# A minibinder against UbiV

The target is the ubiquinone biosynthesis protein UbiV from Alphaproteobacteria. Its site combines hydrophobic strands with loops and helices bearing charged and aromatic side chains. Nothing here is assayed: all structures and effects on binding are a model's predictions.

Target sequence: MTSITLGPLLFNWKPDAFRDFYFRMADAEAIDIVHVGEVVCSKRTPFLDPVIPEVIERLQASGKQVVASSLALIMNDREAAQARDLAESGLLVEANDISVAAMMAGRSFVAGPLLNIYNEGTLATLEAMGAVRVCLPAELAADAIGQLAAKAKMGIEVQAFGRLPLAISARCYAARARGLSKDGCQYVCADDPDGMAVETLDEVPFLAVNGTQTMSYHHMSLLGEVGDLVRRGVSSIRLWPHVTDMAQVAGLFRAVLDGRLAPAEAEDRLAALVPGAEFANGYIHGRPGHQYVEMEL

Starting binder, 72 residues: GKVKMSLANLPKLAMYFLGPQARVIDVIERGDTFTIDMRNDDTIATFIVQDDGEPDDGDKLLRVRLRSVLDN

Modelled complex:
Amino acid sequence: MTSITLGPLLFNWKPDAFRDFYFRMADAEAIDIVHVGEVVCSKRTPFLDPVIPEVIERLQASGKQVVASSLALIMNDREAAQARDLAESGLLVEANDISVAAMMAGRSFVAGPLLNIYNEGTLATLEAMGAVRVCLPAELAADAIGQLAAKAKMGIEVQAFGRLPLAISARCYAARARGLSKDGCQYVCADDPDGMAVETLDEVPFLAVNGTQTMSYHHMSLLGEVGDLVRRGVSSIRLWPHVTDMAQVAGLFRAVLDGRLAPAEAEDRLAALVPGAEFANGYIHGRPGHQYVEMEL
Amino acid sequence: GKVKMSLANLPKLAMYFLGPQARVIDVIERGDTFTIDMRNDDTIATFIVQDDGEPDDGDKLLRVRLRSVLDN
Repeated sequence: MTSITLGPLLFNWKPDAFRDFYFRMADAEAIDIVHVGEVVCSKRTPFLDPVIPEVIERLQASGKQVVASSLALIMNDREAAQARDLAESGLLVEANDISVAAMMAGRSFVAGPLLNIYNEGTLATLEAMGAVRVCLPAELAADAIGQLAAKAKMGIEVQAFGRLPLAISARCYAARARGLSKDGCQYVCADDPDGMAVETLDEVPFLAVNGTQTMSYHHMSLLGEVGDLVRRGVSSIRLWPHVTDMAQVAGLFRAVLDGRLAPAEAEDRLAALVPGAEFANGYIHGRPGHQYVEMEL
Repeated sequence: GKVKMSLANLPKLAMYFLGPQARVIDVIERGDTFTIDMRNDDTIATFIVQDDGEPDDGDKLLRVRLRSVLDN
């Protein structure tokens, strides 16, 4: 049976909204695995830490597997200490930086998508270190995913929904776009809870930013492809949280995987859940990531 | 609009906009600005990369122009 993973929240939601979201996800029957933890910006952590324990407790009480996702860009001693505390917490950790994977060596951990595991050699190395699941980078086509899955001894997870995390910067773009200095950012990334679109010079949206993170403008959707990916050996699909009913999004993926809903109908329903979104699936088809390849009828 | 990123991330942007068949057409450096024209069969992407005037943190400002080959 294919697991559905809710990835860590990559946006800056206020603590009450963060908690209430995860409480709703605890009730989402289609979601098996839930990631919590700050991946993007360590400045968010003090605001979220007070609610994290009750979020974890609620998710575990509902039967979800909880995974603690690490910070991806570790630049100073304070961030390194936070990562070490996470590694020693007793939770299952998703390592998003190689230093965190090294801290977890000899113990079970999840290899996150920002480790950029593209090939069999890197996969084998992380398996030897203790990785029990890997979330593959989004750029891989279906054939490459199948080749990795055939060799893997651990669970293979692919990203199946949401804006793609592309880059993390040392400095915050959201503050600069609002005329704020980096030292006085005032956490304005919270003003764009689903990301702030950035346009090309020709006024076409091409990327989205949230704090120090640059993401795809398009929402990736693999509703038409997840069945084939499972046949190729994928054991888990990852859905990135967005401002929408993620329980219904997960329900659509679950229904398609179970053969209860045709992918084309699920796609129509997904579009209604994220009105105004432009979807993409190009990477899985060996195409540019922003493209959408129509389902074969 | 501009995004702030390390040049190490440019390959991911090239894959996003142009895919695996992306190829460099031209590279021009003028002062603090570095312009890379890349294409596939359908799209030309011009990446304009500039120092942002901040202390060296390895990040650059990026602007992008996308044009269809068919519109040329």

Each candidate is built on and compared with the working design, the best so far.

## The N-terminus and the strand contacts

The first candidate carries Lys4→Leu. The binder's Lys4, on its first strand, lies against the like-charged target Arg171. The mutation is predicted to weaken binding and is dropped. Leu4 rests on target Tyr173 and Arg176, and binder Asp52 gains a salt bridge to Arg176. However, binder Pro20 leaves target Gly286, and binder Asp59 loses its hydrogen bond to target Ala170. These losses may outweigh the relief from repulsion.

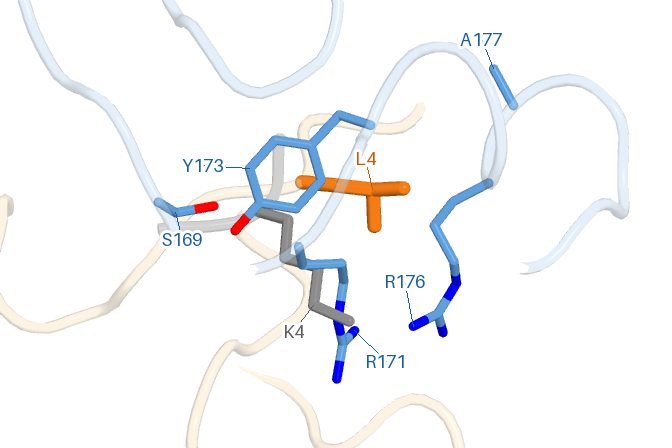
Lys4→Leu near target Arg171, Tyr173 and Arg176, with the old side chain gray, the new one orange and target residues blue. Throughout, dashed lines are the polar contacts of just the one model drawn; the description keeps to bonds found in a majority of the models.

Val64→Lys changes a fifth-strand residue that pairs backbones with target Leu201 and leans on target Phe206. With lysine here, the binder is expected to bind far worse, and valine stays. No reliable bound arrangement emerges; a charged side chain probably suits this hydrophobic spot poorly.

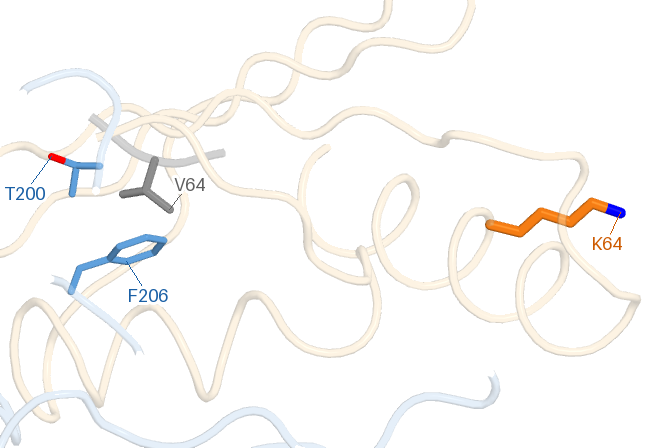
Val64→Lys, overlaid on the earlier pose, near target Thr200 and Phe206.

Lys2→Glu reverses the charge of a loop residue whose backbone hydrogen-bonds to target Tyr173. With it in place, the binder appears to roughly match the working design in predicted binding, and the mutation is not adopted. Glu2 makes the same bond, which presumably depends little on the side chain.

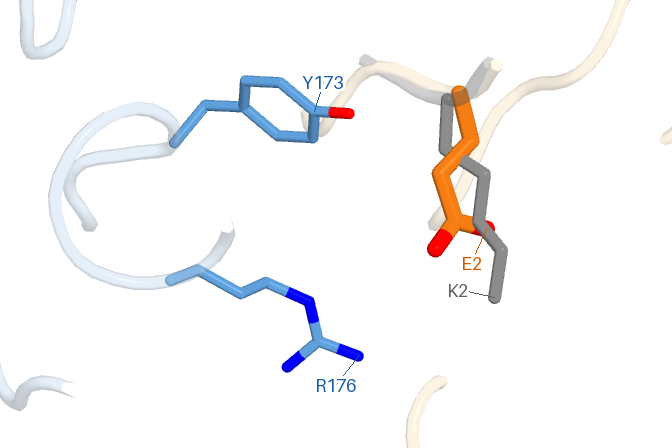
Lys2→Glu beside target Tyr173 and Arg176.

## The loops, helix and first strand

Asn40→His/Asp57→Glu/Asp59→Ser alters three binder loop residues. Asn40 grazes target Pro288, Asp57 forms a salt bridge with target Arg171, and Asp59 hydrogen-bonds to target Ser169 and the Ala170 backbone. By prediction, this variant should bind far less tightly, and it is discarded. Its placement on the target is uncertain, and this candidate alone cannot show which mutation is responsible.

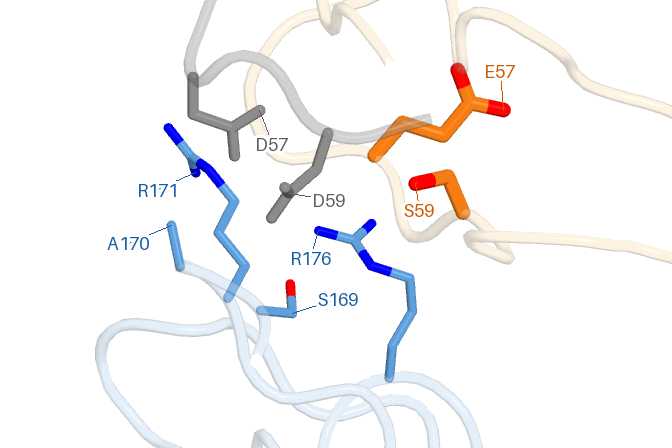
Asp57→Glu/Asp59→Ser, overlaid on the earlier pose, near target Ser169, Ala170 and Arg171.

Lys4→Leu/Tyr16→Gln/Leu18→Ile changes the lysine beside target Arg171 and two helix residues. Binder Tyr16 nestles among target Ser216, Tyr283, Gly289 and His290 and hydrogen-bonds to His218, while binder Leu18 brushes target Pro288. The combination renders the binder less potent in the model and is set aside. Gln16 keeps its backbone bonds and adds a hydrogen bond to Tyr283, but loses Ser216 and His218. Removing the aromatic side chain plausibly hurts, though Lys4→Leu is unfavorable by itself too.

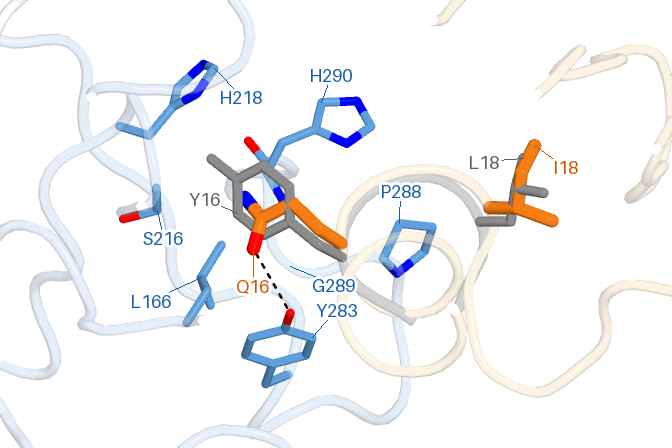
Tyr16→Gln/Leu18→Ile among target Ser216, His218, Tyr283 and Pro288.

Asn40→Met changes only the loop residue that skims target Pro288. The prediction suggests much poorer binding, so Asn40 remains. The variant finds no dependable pose, which so faint a contact does not explain. Both candidates lacking this asparagine fare very badly, so it may help shape the binder's loop.

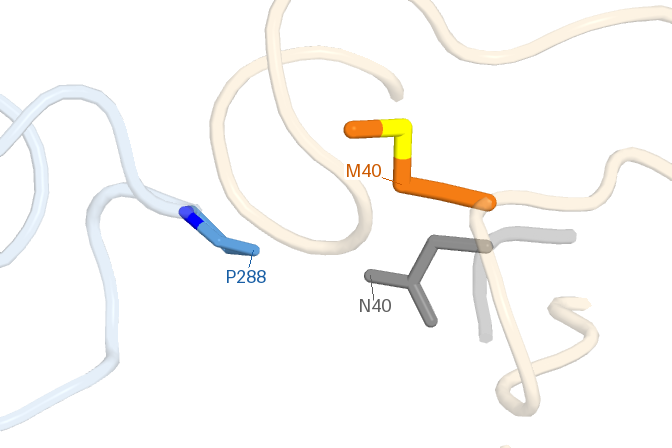
Asn40→Met beside target Pro288.

Lys2→Glu/Lys4→Leu/Phe34→Ile replaces the lysines that meet target Tyr173 and Arg171, plus a third-strand phenylalanine with no lasting target contact. The set strengthens predicted binding and becomes the working design. Glu2 forms a salt bridge with target Arg176, Leu4 lies on Arg171 and Tyr173, and Ile34 stays off the interface. Binder Asp52 now pairs with both arginines, and binder Lys12 reaches target Leu166. A less positive N-terminus plausibly suits this basic patch. Still, neither lysine mutation helps alone and Phe34→Ile is not tested separately, so the credit belongs to the combination.

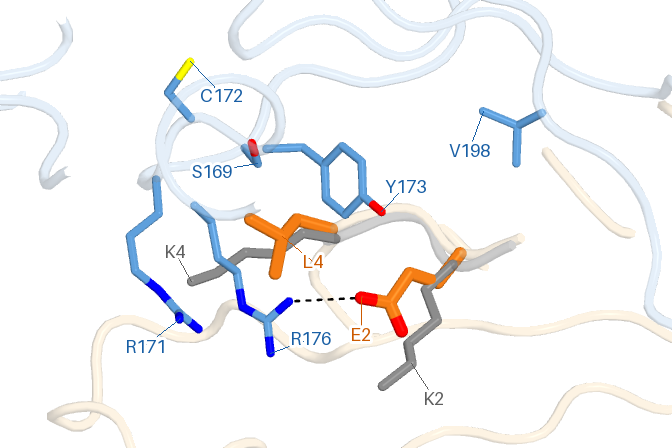
Lys2→Glu/Lys4→Leu near target Arg171, Tyr173 and Arg176.

## The helix face and its flanks

Asn9→Thr changes a helix residue resting on target Ala167. With threonine in place, the binder is expected to bind worse, and Asn9 is kept. Thr9 still meets Ala167, but binder Leu13 loses target Leu166, and a backbone hydrogen bond to target His290 shifts from binder Phe17 to Tyr16. The β-branched side chain may disturb how the helix sits.

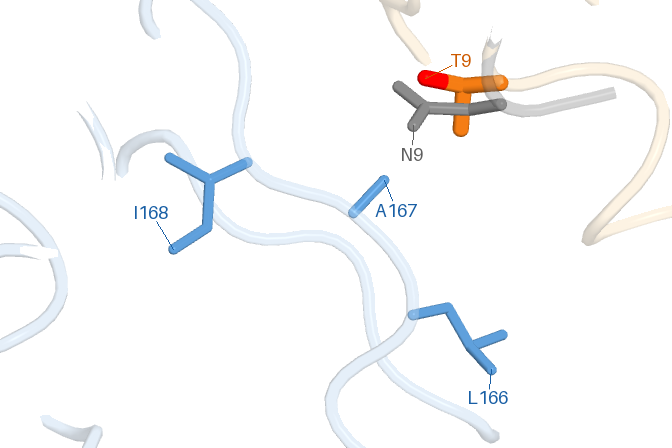
Asn9→Thr near target Leu166, Ala167 and Ile168.

Asp42→Glu lengthens a loop residue that has no consistent contact with the target. In the model, the binder appears to outbind the working design, and it takes over that role. Glu42 forms a salt bridge with target Arg287 and a hydrogen bond with target Gln291, probably because the extra methylene brings its carboxylate within reach. Binder Pro20 also settles against Arg287, and binder Tyr16 bonds to the target's His218 backbone.

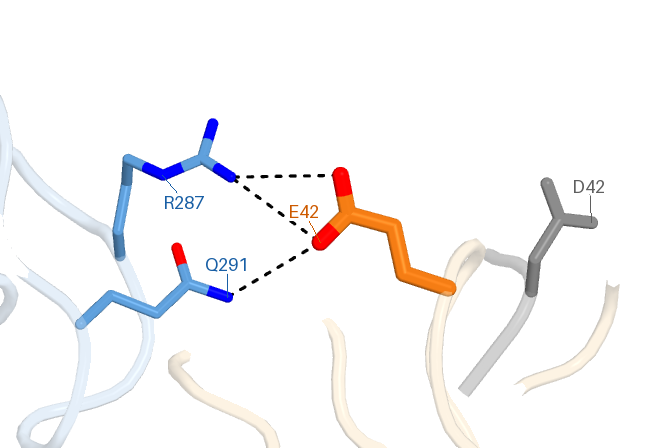
Asp42→Glu beside target Arg287 and Gln291.

Leu13→Val shortens a helix side chain touching target Leu166. The variant is predicted to bind about as well as the working design, which stays unchanged. Val13 loses steady contact, and the salt bridge from binder Glu42 lapses. Binder Met5 gains a contact with target Ala167, which may compensate.

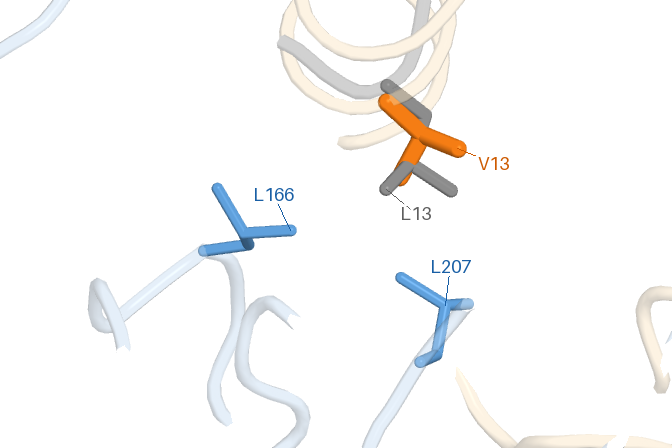
Leu13→Val near target Leu166 and Leu207.

## The charged patches and the helix end

Leu13→Trp/Asp59→Trp/Arg65→Lys spans helix, loop and strand. Binder Leu13 touches target Leu166, Asp59 engages target Ser169 through Arg171 by hydrogen bonding and charge pairing, and Arg65 forms a salt bridge with target Asp202. The mutations render the binder far less potent by prediction and are rejected. Trp13 spreads across target Leu166, Ala167, Leu207 and Thr214, but neither Trp59 nor Lys65 keeps its predecessor's salt bridge. Lost charge pairing or added bulk could be responsible.

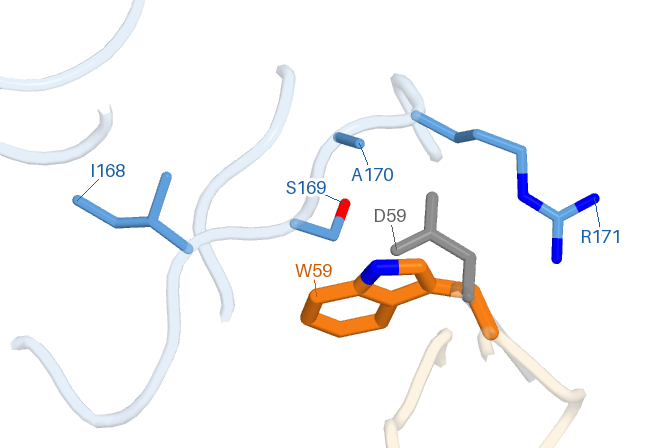
Asp59→Trp near target Ile168, Ser169, Ala170 and Arg171.

Asp52→Leu/Glu54→Arg/Arg65→Tyr replaces three charged residues. In the binder's loop, Asp52 pairs with target Arg171 and Arg176 and Glu54 lies against Arg171; on its strand, Arg65 meets target Leu201 and Asp202. The computed result suggests far poorer binding, and none is retained. Leu52 scarcely reaches Arg176, Arg54 disengages, and Tyr65 keeps only Leu201. Poorer charge complementarity is the likely cause, though each mutation's share is unknown.

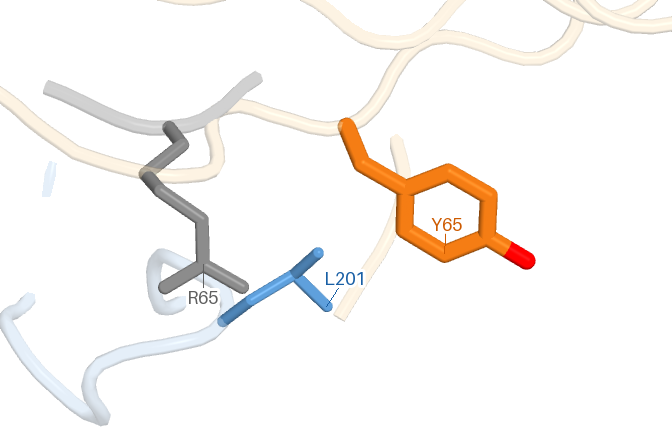
Arg65→Tyr beside target Leu201, with the old binder overlaid on the new pose.

Phe17→Ile changes a helix residue that sits on target Phe206 and Leu207 and bonds through its backbone to target His290. The mutation strengthens modelled binding and joins the working design. Ile17 keeps Phe206 and His290, binder Leu13 moves from target Leu166 to Leu207, and binder Met5 gains target Ala167 and Thr214. The smaller side chain may let neighboring hydrophobic residues fit more closely, even though binder Glu42 loses its salt bridge.

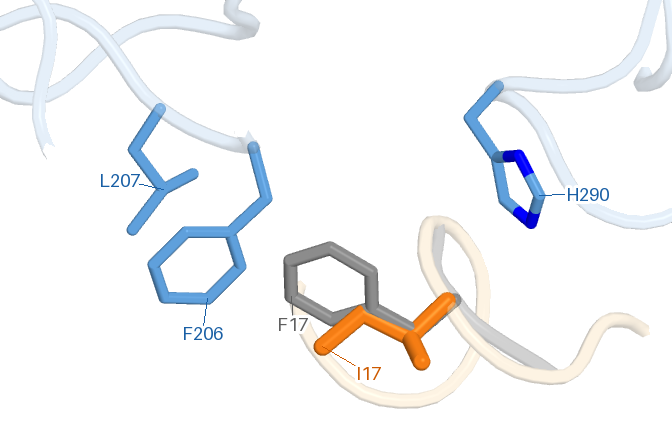
Phe17→Ile near target Phe206, Leu207 and His290.

Leu18→Lys puts a charge on the helix residue that lightly touches target Pro288. The binder is expected to bind far worse, so leucine stays. The model cannot place the variant with confidence. The marginal contact does not account for this; Leu18 may instead support the binder's own fold.

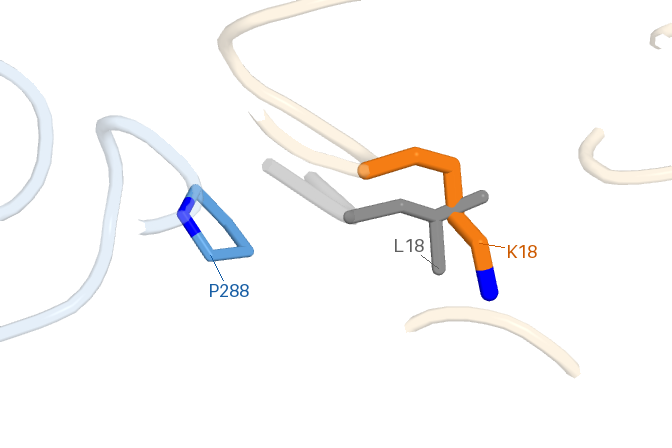
Leu18→Lys beside target Pro288.

Asp52→Glu extends the loop residue paired with target Arg171 and Arg176. With it in place, the binder appears to underperform the working design in predicted binding, and Asp52 is retained. Glu52 preserves the salt bridges, but binder Glu54 loses contact with Arg171. The longer side chain may unsettle the loop's fit.

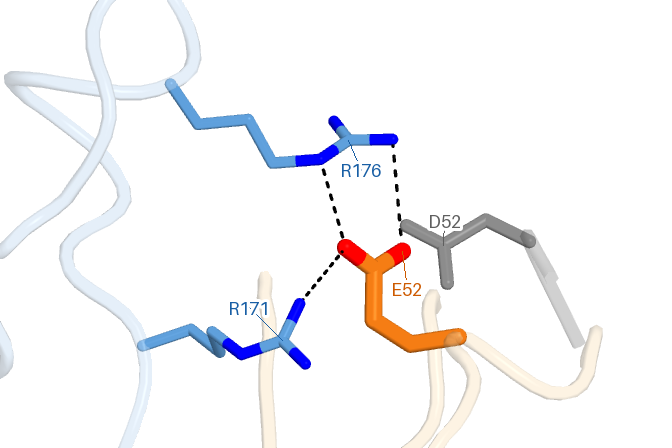
Asp52→Glu near target Arg171 and Arg176.

## The whole interface

The best design carries Lys2→Glu/Lys4→Leu/Phe17→Ile/Phe34→Ile/Asp42→Glu. It is predicted to bind far better than the start, with a confidently modelled interface.

Final sequence: GEVLMSLANLPKLAMYILGPQARVIDVIERGDTITIDMRNDETIATFIVQDDGEPDDGDKLLRVRLRSVLDN

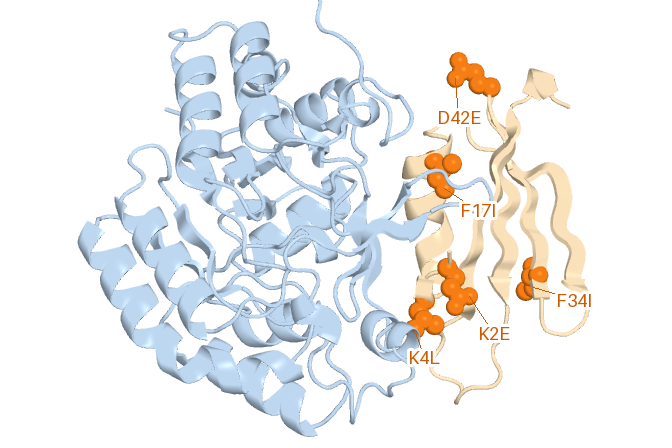
The final complex, with the target pale blue, the binder pale orange and side chains that differ from the start as orange spheres.

The predictions favor an acidic binder surface facing target Arg171 and Arg176, supplied by Glu2, Asp52, Asp57 and Asp59. Glu2 and Leu4 are supported only as a set with Ile34. Length matters as well as charge: aspartate is preferred at 52 and glutamate at 42, although Glu42 has no steady target contact in the final complex.

On the binder's helix, the favored arrangement has Asn9 against target Ala167, Lys12 paired with target Glu139, and Tyr16 packed and hydrogen-bonded among target His218, Tyr283 and His290. Medium-sized aliphatic residues at binder positions 3, 13, 17 and 64 cover the patch around target Phe206 and Leu207, while binder Arg65 pairs with target Asp202.

The predictions disfavor lysine at binder positions 18 and 64, threonine at 9, replacing Asn40, and combinations that strip charge from the acidic loop. Asn40 and Leu18 suggest that a residue with little target contact can still be costly to change.